# An antibody Fv against a Flavobacteriales four-helix bundle protein

The starting design was an antibody Fv set against the helices of a four-helix bundle protein from a Flavobacteriales bacterium. All structures and binding outcomes here are model predictions, not measurements.

Target: MPLHFDNVRKAVHAMLNDVVEQGFKHSLEFPNDSESAHKIIENANTSLTDIINFARKDNLMHNADVKQEAFRHTIKQAEKTSLKLLSEIQQMRRHQIMTKHKLKKSDLVTK

Starting design: VH: EVQLVESGGGVVQPGGSLRLSCAASGFTSDFAIDSWIRQAPGKGLEWVSGILFSGRSTYYRDSVKGRFTISRDNSRKTLYLQMNSLRAEDTAVYYCARSLLLPSPNLKRIYWGQGTTVTVSS VL: DIVMTQTPLSLPVTPGEPASISCRSNQDVDPKNPFNTMEWYLQKPGQSPRLLIYKISNRASGVPDRFSGSGAGTDFTLRISRVEAEDVGVYYCMQMNLVSYTFGQGTKVDIK

Modelled complex:
Amino acid sequence: MPLHFDNVRKAVHAMLNDVVEQGFKHSLEFPNDSESAHKIIENANTSLTDIINFARKDNLMHNADVKQEAFRHTIKQAEKTSLKLLSEIQQMRRHQIMTKHKLKKSDLVTK
Amino acid sequence: EVQLVESGGGVVQPGGSLRLSCAASGFTSDFAIDSWIRQAPGKGLEWVSGILFSGRSTYYRDSVKGRFTISRDNSRKTLYLQMNSLRAEDTAVYYCARSLLLPSPNLKRIYWGQGTTVTVSS
Amino acid sequence: DIVMTQTPLSLPVTPGEPASISCRSNQDVDPKNPFNTMEWYLQKPGQSPRLLIYKISNRASGVPDRFSGSGAGTDFTLRISRVEAEDVGVYYCMQMNLVSYTFGQGTKVDIK
């Protein structure tokens, strides 16, 4: 099915929302790690907004086949960027859980 | 300019239900936290519920949890509050509000509607 | 849970007089966290709240320079250098903590 710029913009925006929401949830669960989550949210905003701007320039192409391939590439690039950022949040979360677990075990041993 | 307009208020008996709506216009599709905030007669402002732009993460004050459901439609321009099992203490003016997560020096950070009145009485 | 305590709760003033409202939180406001910040609102009779000050000390667009905010940590102050008749209403401090808002009790400012 042919891609239009509006479809590309909506898809990229949905991926950005996913990253922002997971970063927000991390800040809520681990308030002492909120700055790390904020940095990832800002990276997502910058990176995915830049991708939308490149797609806006690609939308001016005259050749429909070249434009369609550019849009497909943009979607894949946005997916790759989004998944990388989500993975970073999950790694931060695993680190926080492990740190909490080690502190809890240390407390039990000392007692 | 962003405008938020609430509707759906009215008079209802205890135990009844109402659905509030909030229509947004002039809006950008930036990241936002949408909220319902209420004000009982002669009282201060009280946050009721919040929802992220995606619609998947919802949050409630304890006194309404299980009775109220916040939601938004796929257009992301209409916010809802389904209120069930209403009590007299839920009587208030209900405002919708939208807060942008990323700051902009030239825009308001929180936009408020005009409010819609809910009265729960026998 | 965040608790915001405003003082005074009632503040009668004469036009041209300065006014000051204090707000104290039981949780620190972290200036590096955009999800945890401090704001001031004015609610005039019959109107929805209007943002005056965001991020502790920044005036919102269209707010006169007679309004200023200051503070850090848990203690915050709104100052009006010269109160005008249009400034009558209830002032609220508010701390945003991620998705929720916690308001102070309000300070009713009246002209004598």

Numbering is sequential along each chain, and antibody residues are prefixed VH or VL. Target F24 was surrounded by VH I33, VH L52, VL F35, VL L98 and VL V99. CDR-H2 met a charged stretch, with VH S54 and VH S57 hydrogen-bonded to target E21 and VH R56 salt-bridged to target D18. Each mutant was made from, and compared with, the best design so far, called the baseline.

## VH F31Y, VL F35I, VL V99Y

VH F31 rested on target L16, N17 and V20, VL F35 on target F24 and I41, and VL V99 on target F24. The mutant scored below the baseline. It had no reliable pose, so any reason is a guess, but reshaping several hydrophobic contacts together may have spoiled the fit.

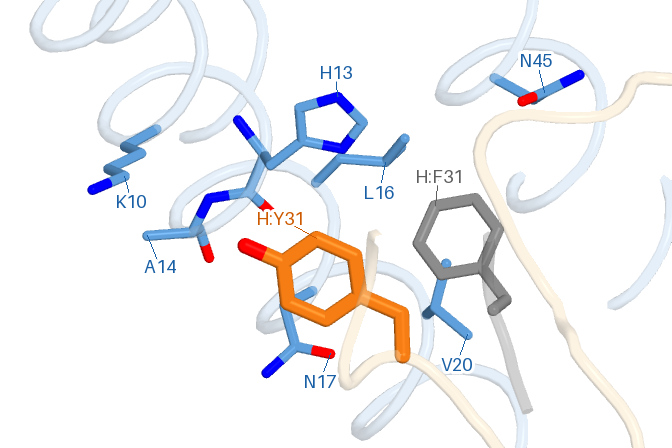
VH F31Y near target L16, N17 and V20, with the old side chain gray, the new one orange and target residues blue. These views use one predicted model apiece and draw its polar contacts as dashes; the text follows the consensus of the predictions, so the two can differ.

## VH S29G, VL P34L, VL L98E

VH S29 grazed target H13, VL P34 lay against target H38, and VL L98 covered target F24, S27 and L28. Predicted affinity fell, and the model could not place the Fv with confidence. Glutamate may suit that largely nonpolar patch poorly, while gaining glycine and losing proline could have loosened the loops.

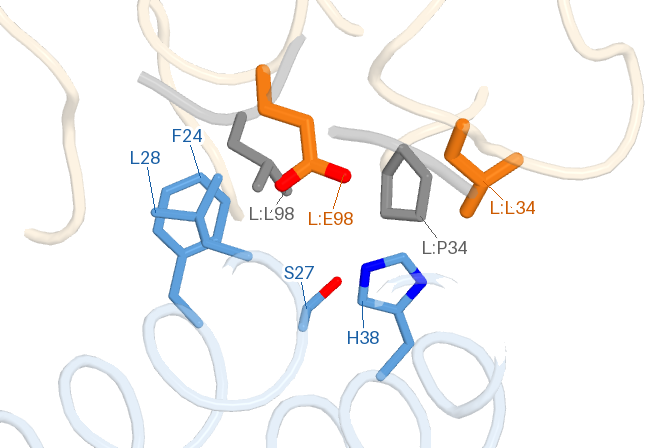
VL L98E and VL P34L with target F24, S27, L28 and H38.

## VH S29I, VH S57Q, VL L98K

VH S29 had little hold on target H13, VH S57 hydrogen-bonded to target E21 and K25, and VL L98 lay across target F24, S27 and L28. Predicted affinity rose sharply, and this mutant became the baseline.

VH I29 packed against target R9, H13 and L48, and the VH D30 backbone gained a hydrogen bond to target H13. VH Q57 leaned on target K25 and VL K98 on target L28. The isoleucine's added surface plausibly helped, though no mutation was tested alone.

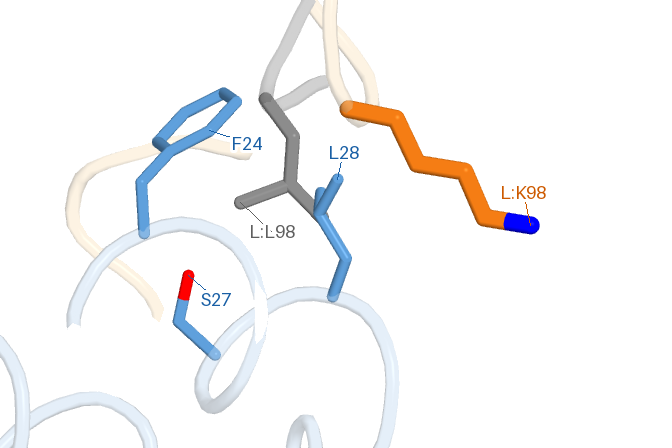
VL L98K with target F24, S27 and L28.

## VH D30K, VH S104E, VL N36F

The VH D30 backbone bonded to target H13, while VH S104 and VL N36 had no lasting contact. The mutant came out ahead in the prediction and was carried forward.

VH K30 only brushed target H13, and the other new residues stayed clear of the target. VL F35 gained contacts with target S34 and H38, so its new aromatic neighbor may have helped position CDR-L1.

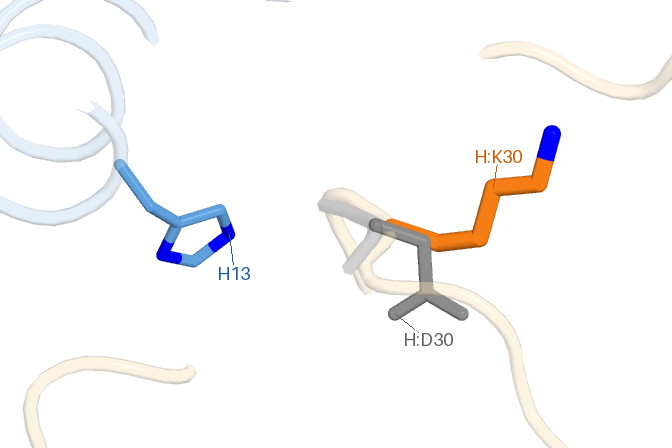
VH D30K beside target H13.

## VH F31Y, VL M38V, VL Y101F

VH F31 now sat among target H13, L16, N17, V20, N45 and L48. VL M38 and VL Y101 made no regular contact. This mutant was much less likely to bind, by the model.

VH Y31 hydrogen-bonded to target N17 but no longer reached target H13, N45 or L48, and VH F53 lost its backbone bond to target E21. The added hydroxyl may have displaced the ring, consistent with the earlier VH F31Y mutant, although the VL mutations could have disturbed the Fv internally.

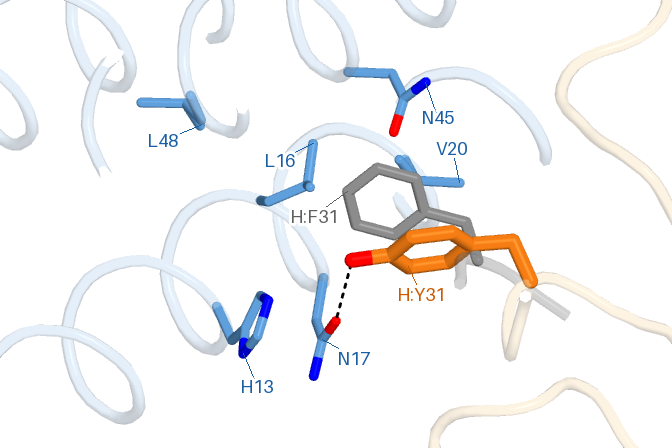
VH F31Y among target H13, L16, N17, V20, N45 and L48.

## VH F53L, VH S54R, VL P34L

VH F53 touched target H13 and N17, and its backbone joined VH S54 in bonding to target E21. VL P34 met target S34, E35 and H38. The mutant scored far below the baseline, with no dependable pose. Arginine could complement target E21 in charge, but may have been too bulky to replace a closely bonded serine.

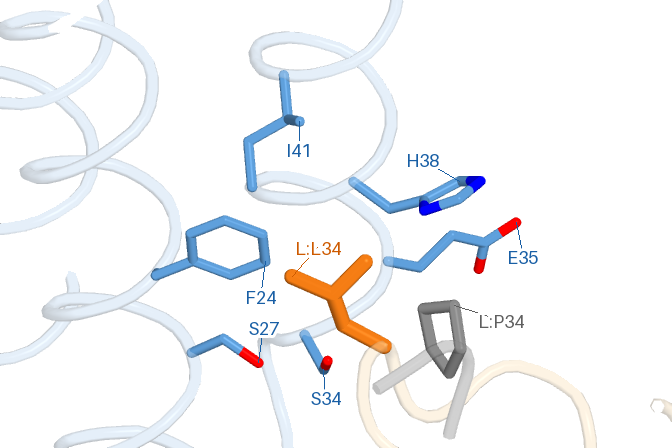
VL P34L with target S34, E35 and H38.

## VH L52M, VH S54D, VL N33K

VH L52 lay on target E21 and F24, VH S54 hydrogen-bonded to target E21, and VL N33 skimmed target S34. Predicted affinity decreased steeply. The pose was uncertain, but aspartate would put a negative charge beside target E21, a likely source of repulsion.

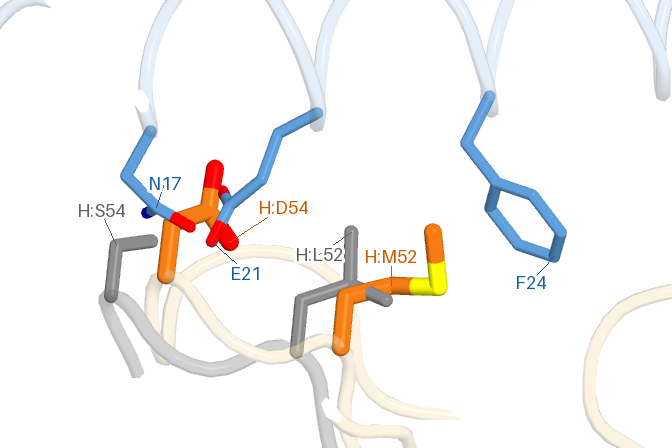
VH L52M and VH S54D overlaid on the baseline pose, with target N17, E21 and F24.

## VH Q57T, VL D30N, VL M96T

VH Q57 by now only just reached target K25, and neither VL residue held a contact. Predicted affinity increased, making this the new baseline.

VH T57 and VH L52 both packed against target K25. VL K98 shifted from target L28 to F24, and VL N97 took over the contact with target L28. The compact threonine may have let CDR-H2 settle closer, but the VL mutations could also have contributed.

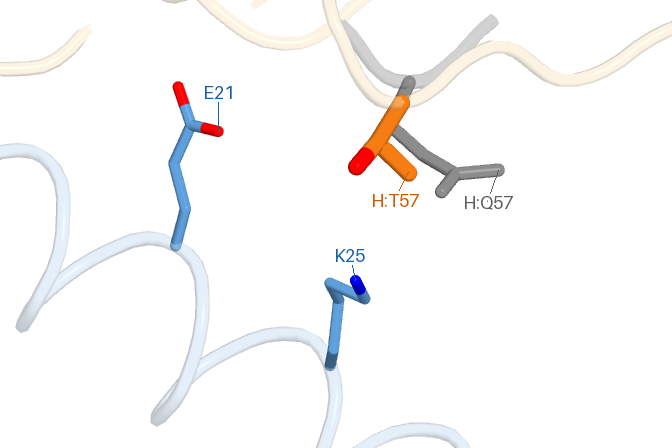
VH Q57T with target E21 and K25.

## VH I29H, VH L102I, VL P34T

VH I29 now touched target H13 only lightly. VH L102 packed against target I41 and N45, and VL P34 against target S34, E35 and H38. The mutant came out far behind in the prediction.

VH H29 lost contact, while VH I102 kept the leucine's partners. VL T34 made a backbone bond to target S34 but left target H38. Backbone bonds from VH K30 to target H13 and VH F53 to target E21 disappeared. New hydrogen bonds from VH T57 apparently could not offset these losses.

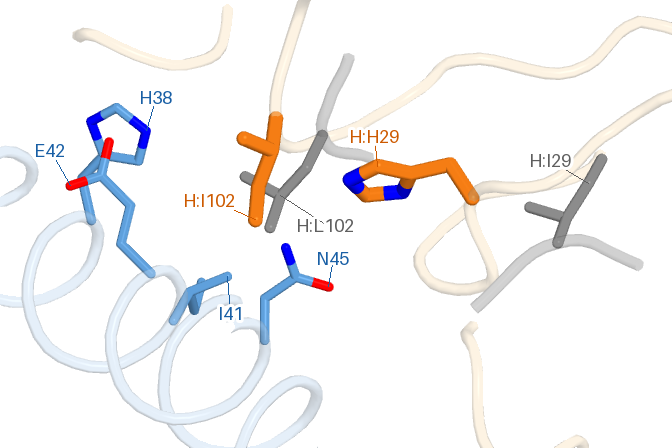
VH L102I and VH I29H, with target H38, I41, E42 and N45.

## VH S54A, VH T57I, VH Y59E

These positions contacted target E21, K25 and L28, respectively. Predicted affinity fell a long way.

VH A54 lost the bonds to target E21 and only grazed target N17. VH I57 moved onto target E21, VH E59 made no lasting contact, and VH I33 left target F24. Removing both the serine hydroxyl and the tyrosine ring probably weakened the anchoring of CDR-H2.

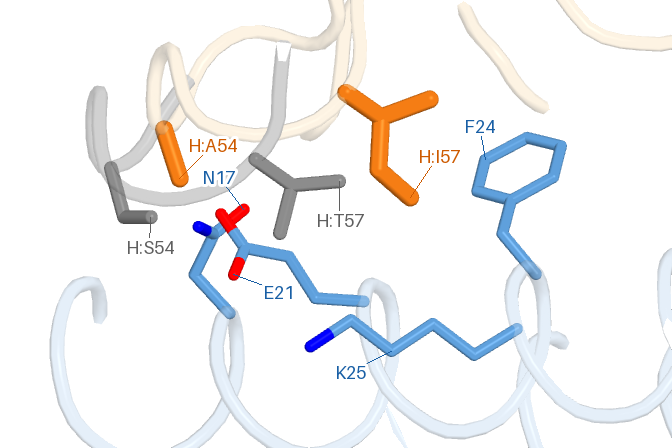
VH T57I and VH S54A with target N17, E21, F24 and K25.

## VH L52M, VH R56L, VH L102H

VH L52 contacted target E21, F24 and K25, VH R56 paired with target D18, and VH L102 met target I41 and N45. The model rated this mutant less likely to bind.

VH M52 lost target K25, VH L56 could not form the salt bridge, and VH H102 lost target I41. Both the missing charge pair and the thinner packing may have mattered.

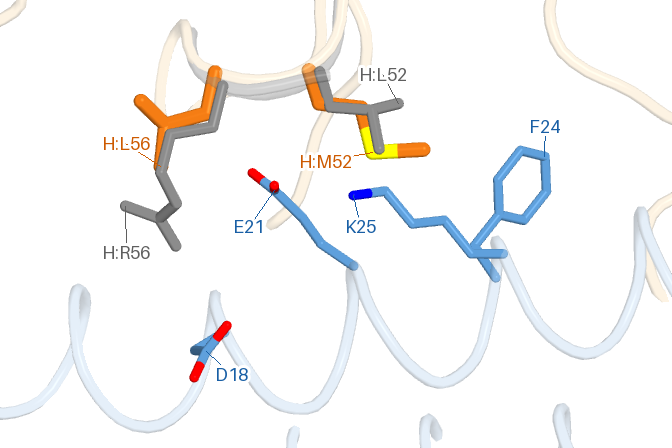
VH L52M and VH R56L with target D18, E21, F24 and K25.

## VH T57D, VH Y59I, VH L102Q

VH T57 rested on target K25, VH Y59 on target L28, and VH L102 on target I41 and N45. The mutant scored well below the baseline.

VH D57 formed a salt bridge with target K25 but also sat near the like-charged target E21, which may have cancelled the benefit. VH I59 lost contact and VH Q102 scarcely reached target N45. New contacts elsewhere in CDR-H3 did not appear to compensate.

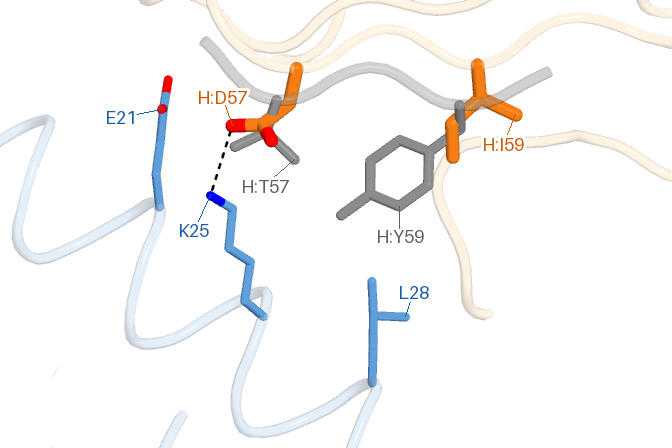
VH T57D and VH Y59I with target E21, K25 and L28.

## VH K30T, VH S54D, VL K98D

VH K30 hydrogen-bonded to target H13 and T49 and lay against target L48. VH S54 bonded to target E21, and VL K98 touched target F24. Predicted affinity decreased greatly, and no trustworthy pose emerged. Acids again stood beside target E21 and F24, where they probably fit poorly, and threonine would lack the lysine's reach.

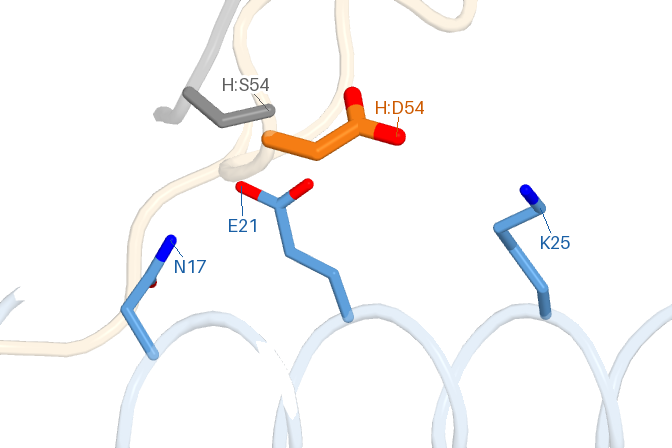
VH S54D overlaid on the baseline pose, with target N17, E21 and K25.

## VH L52K, VH R56M, VH Y59F

VH L52 packed against target E21, F24 and K25, VH R56 salt-bridged to target D18, and VH Y59 covered target L28. The mutant finished far behind in the prediction, without a settled pose. Lysine would bring a charge against target F24 and near target K25, while methionine would forfeit the salt bridge. Either could have contributed.

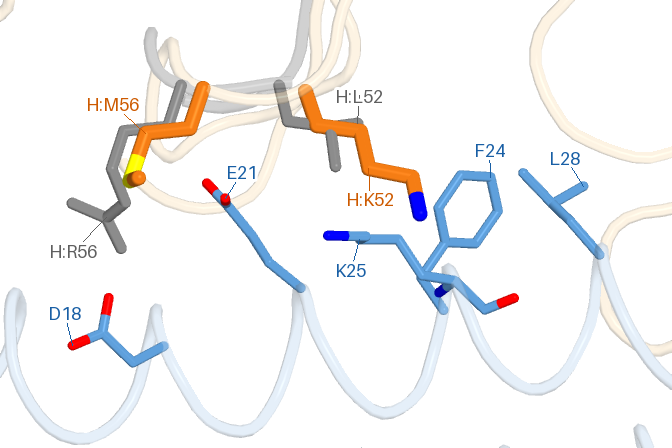
VH L52K and VH R56M overlaid on the baseline pose, with target D18, E21, F24, K25 and L28.

## The final design

The best design was the VH Q57T, VL D30N, VL M96T mutant. Relative to the start, it carried VH S29I, D30K, S57T and S104E, plus VL D30N, N36F, M96T and L98K. It scored far above the starting design, with a confidently predicted interface.

Final design: VH: EVQLVESGGGVVQPGGSLRLSCAASGFTIKFAIDSWIRQAPGKGLEWVSGILFSGRTTYYRDSVKGRFTISRDNSRKTLYLQMNSLRAEDTAVYYCARSLLLPEPNLKRIYWGQGTTVTVSS VL: DIVMTQTPLSLPVTPGEPASISCRSNQDVNPKNPFFTMEWYLQKPGQSPRLLIYKISNRASGVPDRFSGSGAGTDFTLRISRVEAEDVGVYYCMQTNKVSYTFGQGTKVDIK

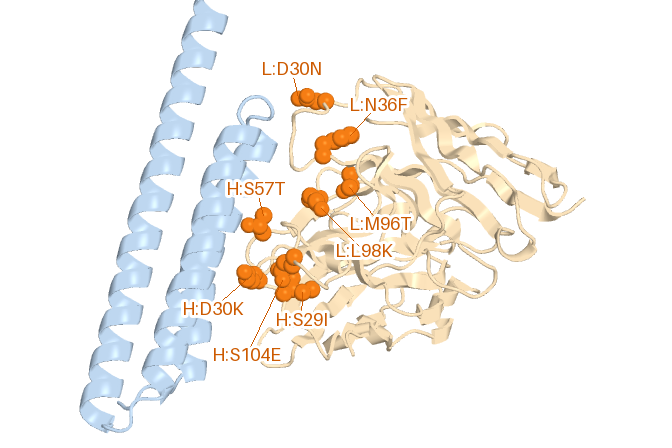
The final complex, with the target pale blue, the Fv pale orange and side chains that differ from the start as orange spheres.

## What this target wants from a binder

Because mutations came in groups, these preferences are inferences. The predictions favored enclosing target F24 with nonpolar surface from VH I33, L52 and L101 and VL F35, V99 and probably the stem of VL K98. They also favored phenylalanine at VH 31 against target V20 and L48, tyrosine at VH 59 on target L28, leucine at VH 102 on target I41, and proline at VL 34 by target H38.

At the polar contacts, the model favored a small hydrogen-bonding serine at VH 54 for target E21, arginine at VH 56 for target D18, and a compact, neutral threonine at VH 57 beside target K25. Isoleucine at VH 29 and lysine at VH 30 accompanied gains near target H13.

The predictions argued against acids at VH 54, VH 57 and VL 98, tyrosine at VH 31, and giving up established packing for a new hydrogen bond or salt bridge.